# Reading a Nanobody Interface on a Bacterial DJ-1 Family Protein

Cys102 was the most distinctive residue of this site: proteins of the DJ-1 family typically carry a conserved, reactive cysteine. Around it, the surface of this bacterial target mixed aromatic residues (Tyr122, Phe125) with charged ones (Glu72, Glu79, Arg106) and a polar strand edge (Thr42 to Asn46). The binder was a nanobody, which met this surface mainly through its first and third variable loops, CDR1 and CDR3. Both chains are numbered sequentially as shown.

Every structure and outcome below was computed by a structure prediction model; nothing was measured in an assay.

Target: MPTALVILANGFEDIEAMTIIDILRRGDIDVTVAGLESLSITSAHNTTISVTETLADNHDEIFDTVILPGGEPGTTHLENSREVETVIKNHHAQGKLIAAICAAPRVLDKIGIISGKRATSYPAFKEAMTSCNYSEEAVVVDDNLITSRGPATAHQFAFAILENLNSITKVNELKEAMLYNA

Starting binder: EVQLQASGGGFVQPGGSLRLSCAASGYTLKYLGMGWFRQAPGKEREFVSAIGPEALGRTYYADSVKGRFTISRDNSKNTVYLQMNSLRAEDTATYYCAPIFSEYLPELEEFYVYWGQGTQVTVSS

A model of the two together, with the target as the first chain:
């Protein structure tokens, strides 16, 4: 079973985080949801959820992918975390899939792992994405990097991750079961 | 790099007016909200006003400033304005601006993380 790490900070984007977790778990991915600093995480829209692990509990573990949901202030908290930087760099160095949506792709630009790669973000952060070949497609896949634009593209984003970790056949079965194209 | 520049503060007599500006660089203001907070010496930073992204376009005011202050935006200059009329001594503070991504509960300071330099407003006889 492929493994995924989803890192949640206070101010995470509700739709993006839940959609990623839900779709990947439906797709037989072993998803670890880690709070950046706490087991109680409040979303950008003031919904509080409980998780069972923090990022520190998973600092040394290597996953098949690391996934950063967007939202503010959630993305700023991720951006300012040395632990996030370390985890992302370690997974990138091992050729693992790194995925980020909405505001979160700018964290990858700051870390310095997307230079020259095709990527996207929420439009407000286009100017902050200075090192990549910026695209405005809903989901951008470039080798071991998947990026996307915002809450309304979260399903497409999660399915692209699932295709990478599993297969297009699994994605199509799940799309039908979830009424994605209804 | 995201940068915010607040300006337009000064000395004014009670009943006077000032217009504050918050210019943003490093991101596109059209897609973001912006909030104003103020802090008097020895006090906590408090919410003043907010404006949402252009598409949603709502404005918000603290009860203490409603009817006296007006927030607006000029996306072509990547700038938000706070027009402050009928100023009172209790409006004396350093005024800060910061972006927000959502208009949900814009008075909550924890939803703001990029704080610009403040601009001083002093209302005195």
């Amino acid at each position: 079973m492929p493994t995924a790490l989803v890192i949640l900070a206070n101010g995470f984007e509700d739709i993006e985080a839940m959609t990623i977790i839900d779709i990947l778990r439906r797709g037989d991915i072993d998803v670890t949801v880690a709070g950046l600093e706490s087991l109680s995480i409040t979303s950008a829209h003031n919904t509080t959820i409980s998780v069972t692990e923090t990022l520190a509990d998973n600092h040394d573990e290597i996953f098949d992918t690391v996934i950063l949901p967007g939202g503010e202030p959630g993305t700023t908290h991720l951006e300012n975390s040395r632990e996030v930087e370390t985890v992302i760099k370690n997974h990138h160095a091992q050729g693992k899939l790194i995925a980020a949506i909405c505001a979160a792709p700018r964290v990858l630009d700051k870390i310095g792992i997307i230079s020259g790669k095709r990527a996207t973000s929420y439009p407000a952060f286009k100017e902050a994405m200075t090192s990549c070949n910026y695209s405005e497609e809903a989901v951008v896949v470039d080798d071991n990097l998947i990026t996307s634009r915002g809450p309304a593209t979260a399903h497409q984003f999660a399915f692209a991750i699932l295709e990478n970790l599993n297969s297009i056949t699994k994605v199509n079965e799940l799309k039908e079961a979830m009424l994605y194209n209804a | 790099e995201v940068q915010l520049q607040a300006s337009g503060g000064g000395f004014v007599q009670p009943g006077g007016s000032l217009r504050l500006s918050c210019a943003a660089s490093g991101y596109t203001l059209k897609y973001l909200g912006m909030g104003w907070f103020r802090q008097a010496p020895g006090k906590e930073r408090e919410f003043v006003s907010a404006i949402g992204p252009e598409a949603l376009g709502r404005t918000y005011y603290a009860d203490s400033v409603k009817g006296r202050f007006t927030i607006s935006r000029d996306n072509s200059k990547n700038t938000v304005y706070l027009q402050m009329n009928s100023l009172r001594a209790e409006d004396t503070a350093t005024y800060y601006c910061a972006p927000i991504f959502s208009e949900y509960l814009p008075e909550l300071e924890e939803f703001y993380v990029y704080w610009g330099q403040g601009t001083q407003v002093t209302v005195s006889s």

Each variant was compared with the reference, meaning the best design so far.

## 1. p.Tyr104Phe

Let's talk about p.Tyr104Phe, in CDR3. It was predicted to leave binding about unchanged, so the reference stayed as it was. Tyr104 of the binder lay against the target's His45 and Asn46, and Phe104 did the same. The replacement removed only a hydroxyl group, which had no recorded bond to the target, so the aromatic ring probably did most of the work here.

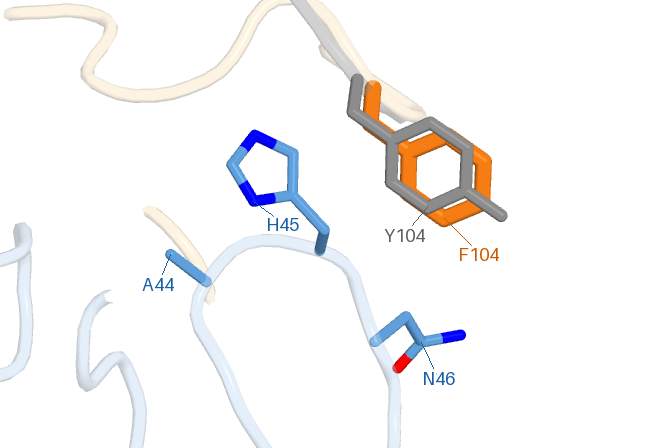
Close-up of p.Tyr104Phe, with the old side chain in gray, the new one in orange and target residues Ala44, His45 and Asn46 in blue. These views use one predicted model apiece and draw its polar contacts as dashes; a bond that most other predictions lack is treated as absent in the text.

## 2. p.Gly26Val and p.Ser102Arg

The variant with p.Gly26Val (CDR1) and p.Ser102Arg (CDR3) bound the target about equally well, probably, and was not carried forward. Residue 26 made only slight contact with the target's Ala124, Glu127 and Ala128, before and after. Ser102 had hydrogen-bonded to His45; Arg102 instead bonded to the backbone of Ala44 and rested on that residue, while the binder's Phe111 lost its own contact there. These gains and losses may have cancelled out.

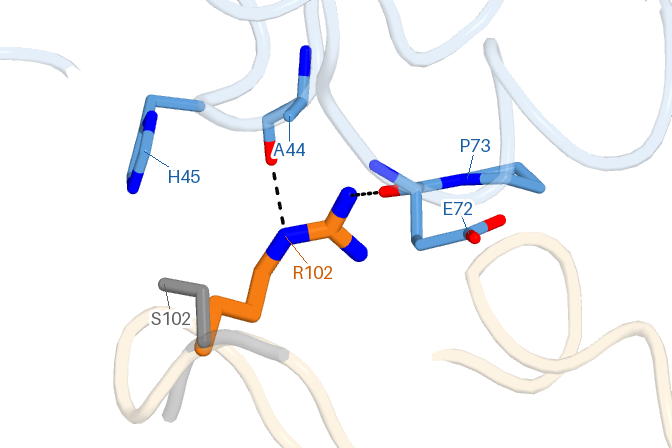
Close-up of p.Ser102Arg with target residues Ala44, His45, Glu72 and Pro73.

## 3. p.Tyr114Arg

The binder with p.Tyr114Arg, at the end of CDR3, was predicted to match the reference, which was kept. Tyr114 had hydrogen-bonded to the target's Glu79. Arg114 formed a salt bridge with Glu79 and a hydrogen bond to Thr76, but it also came close to Arg106, another positive charge. Attraction and repulsion may have offset each other.

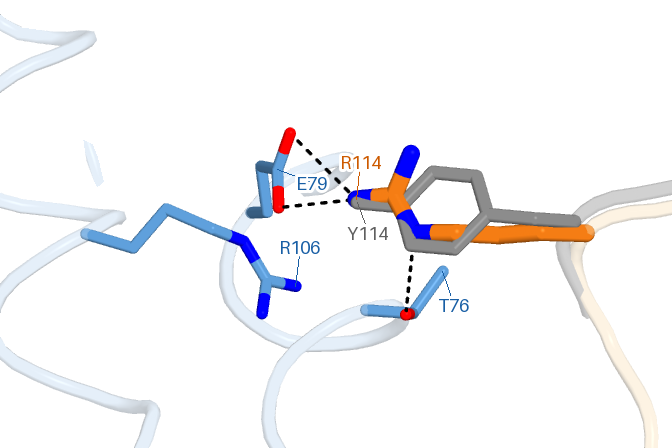
Close-up of p.Tyr114Arg with target residues Thr76, Glu79 and Arg106.

## 4. p.Ile100Lys

Let's talk about p.Ile100Lys, in CDR3. It was predicted to help binding, and it became the new reference. Neither Ile100 nor Lys100 held a steady contact with the target. The one recorded change was nearby, where the binder's Val113 moved from Thr76 to Glu72. The contacts do not explain the gain.

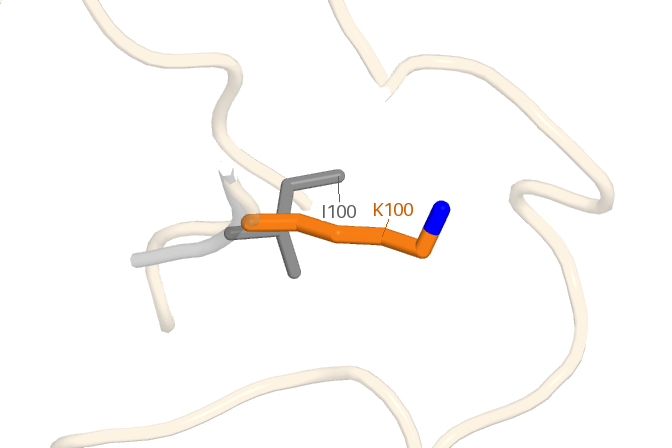
Close-up of p.Ile100Lys, where no target residue is close enough to be drawn.

## 5. p.Tyr114Arg, on the new reference

The p.Tyr114Arg variant, now built on the Lys100 design, bound the target about equally well, probably, and the reference stood. In this background Tyr114 hydrogen-bonded to the target's Glu72 and Arg106. Arg114 gave up both bonds for a salt bridge with Glu79 and a hydrogen bond and packing at Thr76, again with Arg106 close by. Val113 of the binder shifted back from Glu72 to Thr76. As before, the new attraction may have been offset by like charges sitting close together.

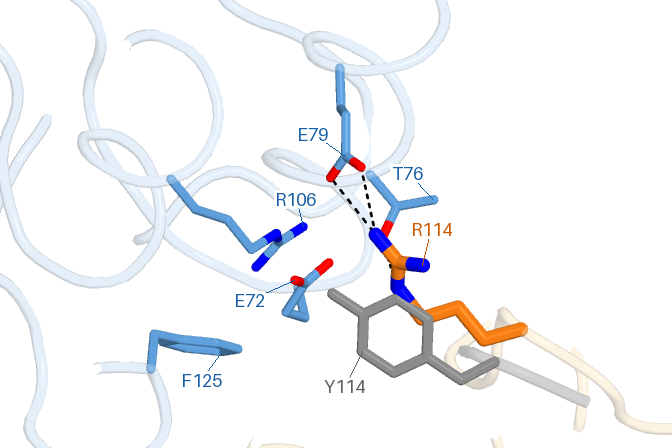
Close-up of p.Tyr114Arg with target residues Glu72, Thr76, Glu79, Arg106 and Phe125.

## 6. p.Tyr31Ile and p.Ser102Tyr

The binder with p.Tyr31Ile (CDR1) and p.Ser102Tyr (CDR3) was predicted to underperform the reference by a wide margin, and it was dropped. In the reference, Tyr31 lay across the target's Tyr122, Pro123 and Ala124, and its backbone hydrogen-bonded to Tyr122. Ser102 bonded to His45 and rested against it. The model could not place either new side chain with confidence. Isoleucine lacks an aromatic ring and tyrosine is much larger than serine, so either could have done the damage; this variant cannot separate them.

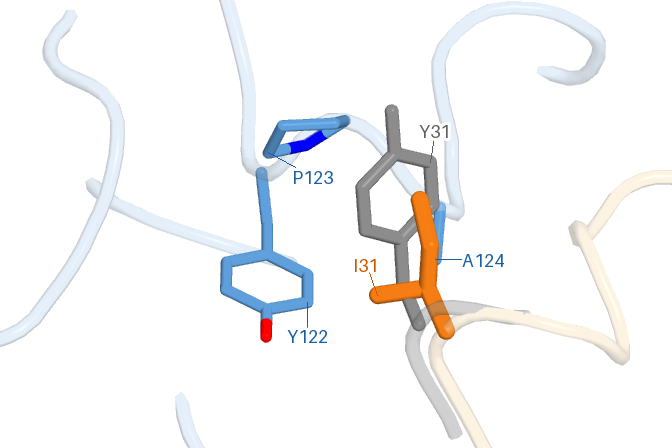
Close-up of p.Tyr31Ile with target residues Tyr122, Pro123 and Ala124.

## 7. p.Leu105Phe

Let's talk about p.Leu105Phe, in CDR3. It was predicted to hurt binding, and the reference was kept. Leu105 and Phe105 both sat against the target's Asn46. Elsewhere, the binder's Leu32 gained contact with Phe125, Tyr114 gained Thr76, and Val113 exchanged Glu72 for Thr76. The contact list does not account for the loss, though the bulkier ring may have suited this spot less well.

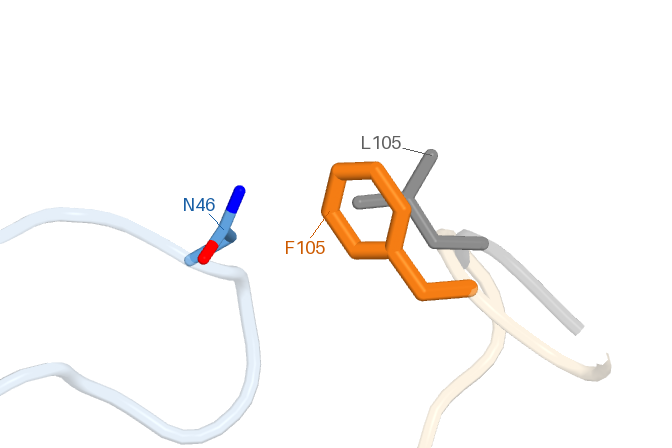
Close-up of p.Leu105Phe with target residue Asn46.

## 8. p.Met34Val

The p.Met34Val variant, at the end of CDR1, bound the target about equally well, probably, and was not carried forward. Neither Met34 nor Val34 made steady contact with the target. One nonpolar side chain replaced another away from the interface, which fits the lack of any clear effect.

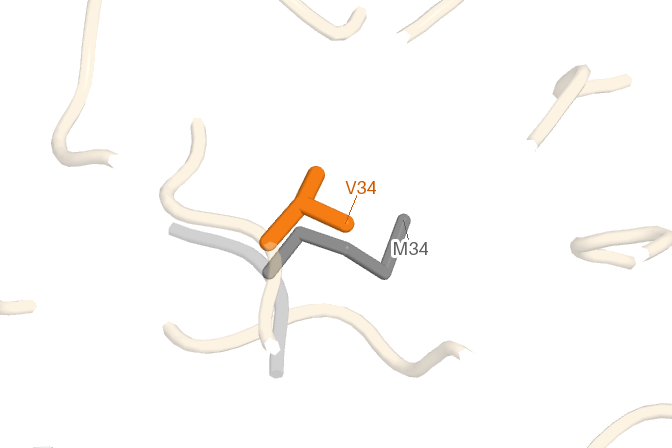
Close-up of p.Met34Val, where no target residue is close enough to be drawn.

## 9. p.Phe111Ile

The binder with p.Phe111Ile, in CDR3, was predicted to underperform the reference, which stayed in place. Phe111 had rested on the target's Ala44 and Asn46; Ile111 only grazed Pro73. The binder's Leu105 also lost Asn46, and Val113 moved from Glu72 to Thr76. New contacts from Thr28 to Ala124 and from Leu32 to Phe125 did not make up for this. Isoleucine, smaller and without a ring, probably covered the strand edge less well.

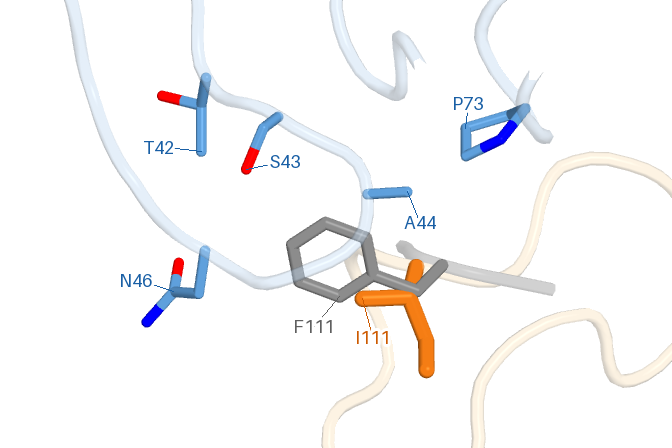
Close-up of p.Phe111Ile with target residues Thr42, Ser43, Ala44, Asn46 and Pro73.

## 10. p.Phe101Leu and p.Tyr114Arg

Let's talk about p.Phe101Leu and p.Tyr114Arg, both in CDR3. Together they were predicted to help binding, and the pair became the new reference. Phe101 had lain against the target's Glu72, Tyr122 and Phe125; Leu101 kept all three and added Gly71. Arg114 exchanged Tyr114's hydrogen bonds to Glu72 and Arg106 for a salt bridge with Glu79, again near Arg106. The binder's Tyr27 gained contact with Arg106, and Val113 with Thr76. Because p.Tyr114Arg alone had made no clear difference on this same reference, the leucine probably mattered, either by itself or in combination; it was not tested alone.

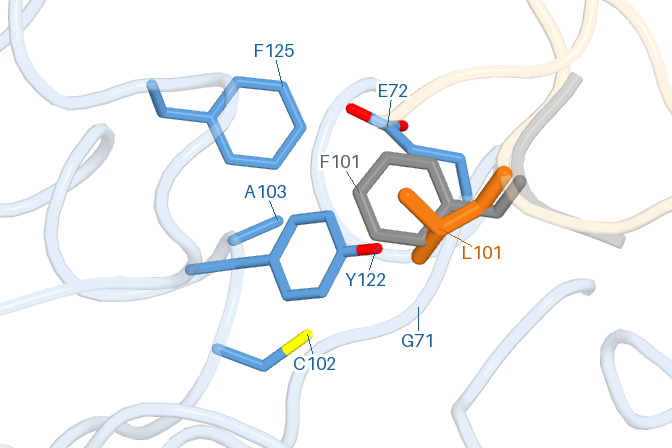
Close-up of p.Phe101Leu with target residues Gly71, Glu72, Cys102, Ala103, Tyr122 and Phe125.

## 11. p.Tyr31Glu

The p.Tyr31Glu variant, in CDR1, bound the target far worse, probably, and was dropped. Glu31 still lay against the target's Tyr122, Pro123 and Ala124, but the hydrogen bond from residue 31's backbone to Tyr122 was gone. A charged side chain with no ring was probably a poor match for this largely nonpolar stretch.

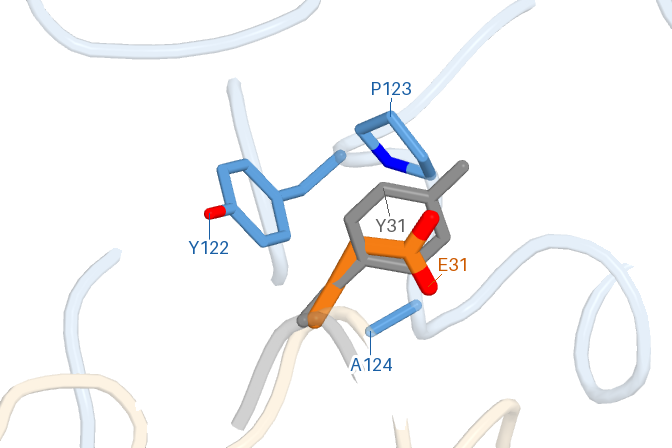
Close-up of p.Tyr31Glu with target residues Tyr122, Pro123 and Ala124.

## 12. p.Tyr27Gln

The binder with p.Tyr27Gln, in CDR1, was predicted to underperform the reference, which was kept. Tyr27 had rested on the target's Arg106 and Phe125. Gln27 made only slight contact with Ala124, Phe125 and Glu127. Losing the aromatic surface probably contributed.

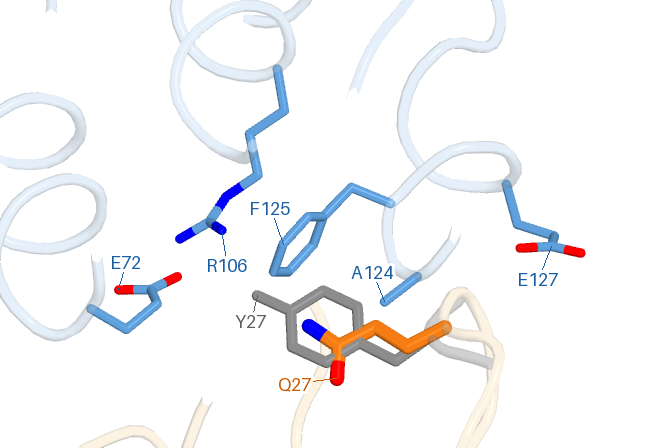
Close-up of p.Tyr27Gln with target residues Glu72, Arg106, Ala124, Phe125 and Glu127.

## 13. p.Val113Gly

Let's talk about p.Val113Gly, in CDR3. It was predicted to help binding, and it became the new reference. Val113 had lain against the target's Pro73 and Thr76, whereas Gly113 made only faint contact with them and Glu72. Around it, the binder's Val2 reached Arg106, Ser102 settled against His45 and Phe111 reached Thr42. Tyr27 lost Arg106, Leu32 lost Ala124, and Arg114 was no longer close to Arg106. Removing a side chain may have let its neighbors resettle.

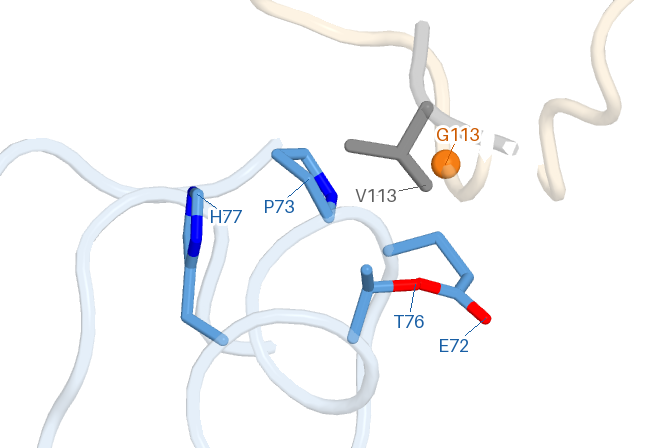
Close-up of p.Val113Gly with target residues Glu72, Pro73, Thr76 and His77.

## 14. p.Tyr104Arg and p.Tyr112Thr

The variant with p.Tyr104Arg and p.Tyr112Thr, both in CDR3, bound the target far worse, probably, and was not carried forward. Tyr104 had rested on the target's His45, and Tyr112 had lightly touched Pro73. Neither new side chain could be placed confidently. Both replacements removed an aromatic ring, which may explain the drop, but their shares cannot be separated.

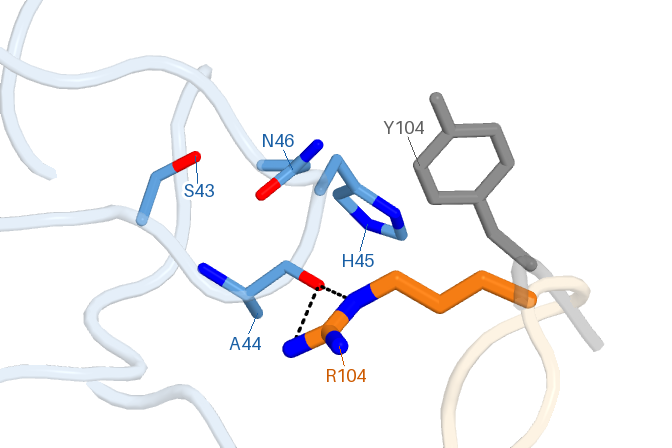
Close-up of p.Tyr104Arg with target residues Ser43, Ala44, His45 and Asn46.

## 15. p.Tyr27Phe

The binder with p.Tyr27Phe, in CDR1, was predicted to underperform the reference, which stayed as it was. Both Tyr27 and Phe27 lay against the target's Phe125. Nearby, the binder's Leu32 gained contact with Ala124 while Thr28 lost it. Only a hydroxyl group had been removed, so it seemed to matter, although the contacts do not show how.

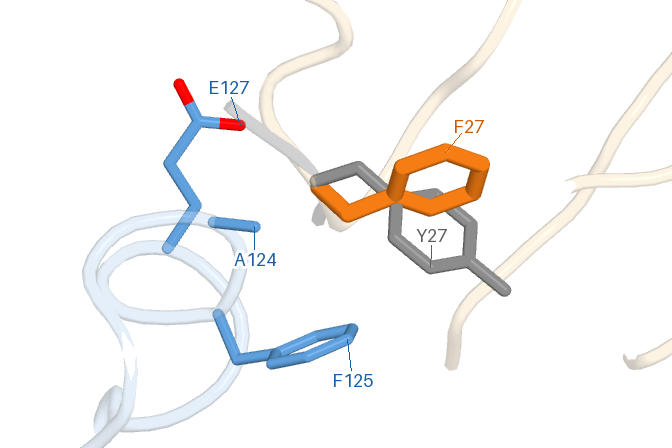
Close-up of p.Tyr27Phe with target residues Ala124, Phe125 and Glu127.

## The best design

The best design overall was the p.Val113Gly variant, which also carried p.Ile100Lys, p.Phe101Leu and p.Tyr114Arg. It was predicted to bind far better than the start, with moderate confidence in its modelled interface.

Final binder: EVQLQASGGGFVQPGGSLRLSCAASGYTLKYLGMGWFRQAPGKEREFVSAIGPEALGRTYYADSVKGRFTISRDNSKNTVYLQMNSLRAEDTATYYCAPKLSEYLPELEEFYGRWGQGTQVTVSS

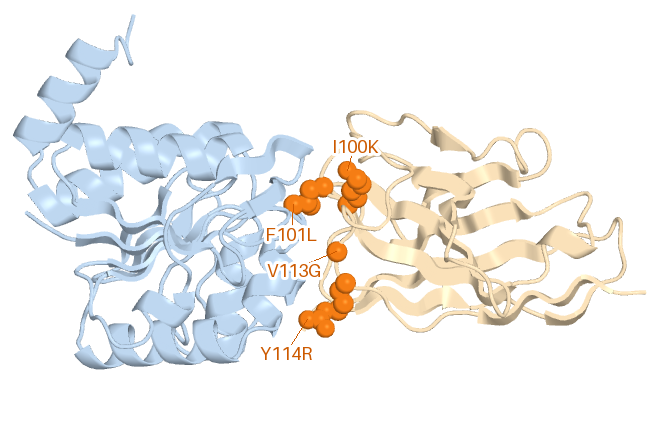
The whole final complex, with the target in pale blue, the binder in pale orange and the side chains that differ from the start as orange spheres.

## What this target wants from a binder

The predictions favor tyrosine at binder position 31, against Tyr122, Pro123 and Ala124. Glutamate there was far worse, as was isoleucine, though the latter was tested only alongside a change at 102. They also favor tyrosine at 27, beside Phe125, where neither glutamine nor phenylalanine sufficed.

Along the strand edge, they favor phenylalanine at 111 and leucine rather than phenylalanine at 105. Position 104 accepted tyrosine or phenylalanine; arginine is best avoided, with some doubt because it was tried together with a change at 112. Serine at 102 suited His45. Arginine there was tolerated in a pair, while tyrosine appeared only in a pair that failed badly.

Near Glu72 and Glu79, the predictions favor leucine at 101 combined with arginine at 114, and glycine at 113. Arginine can pair with Glu79, but Arg106 and Lys110 are positive neighbors to keep in mind. Lysine at 100 was also favored, for reasons the contacts leave open.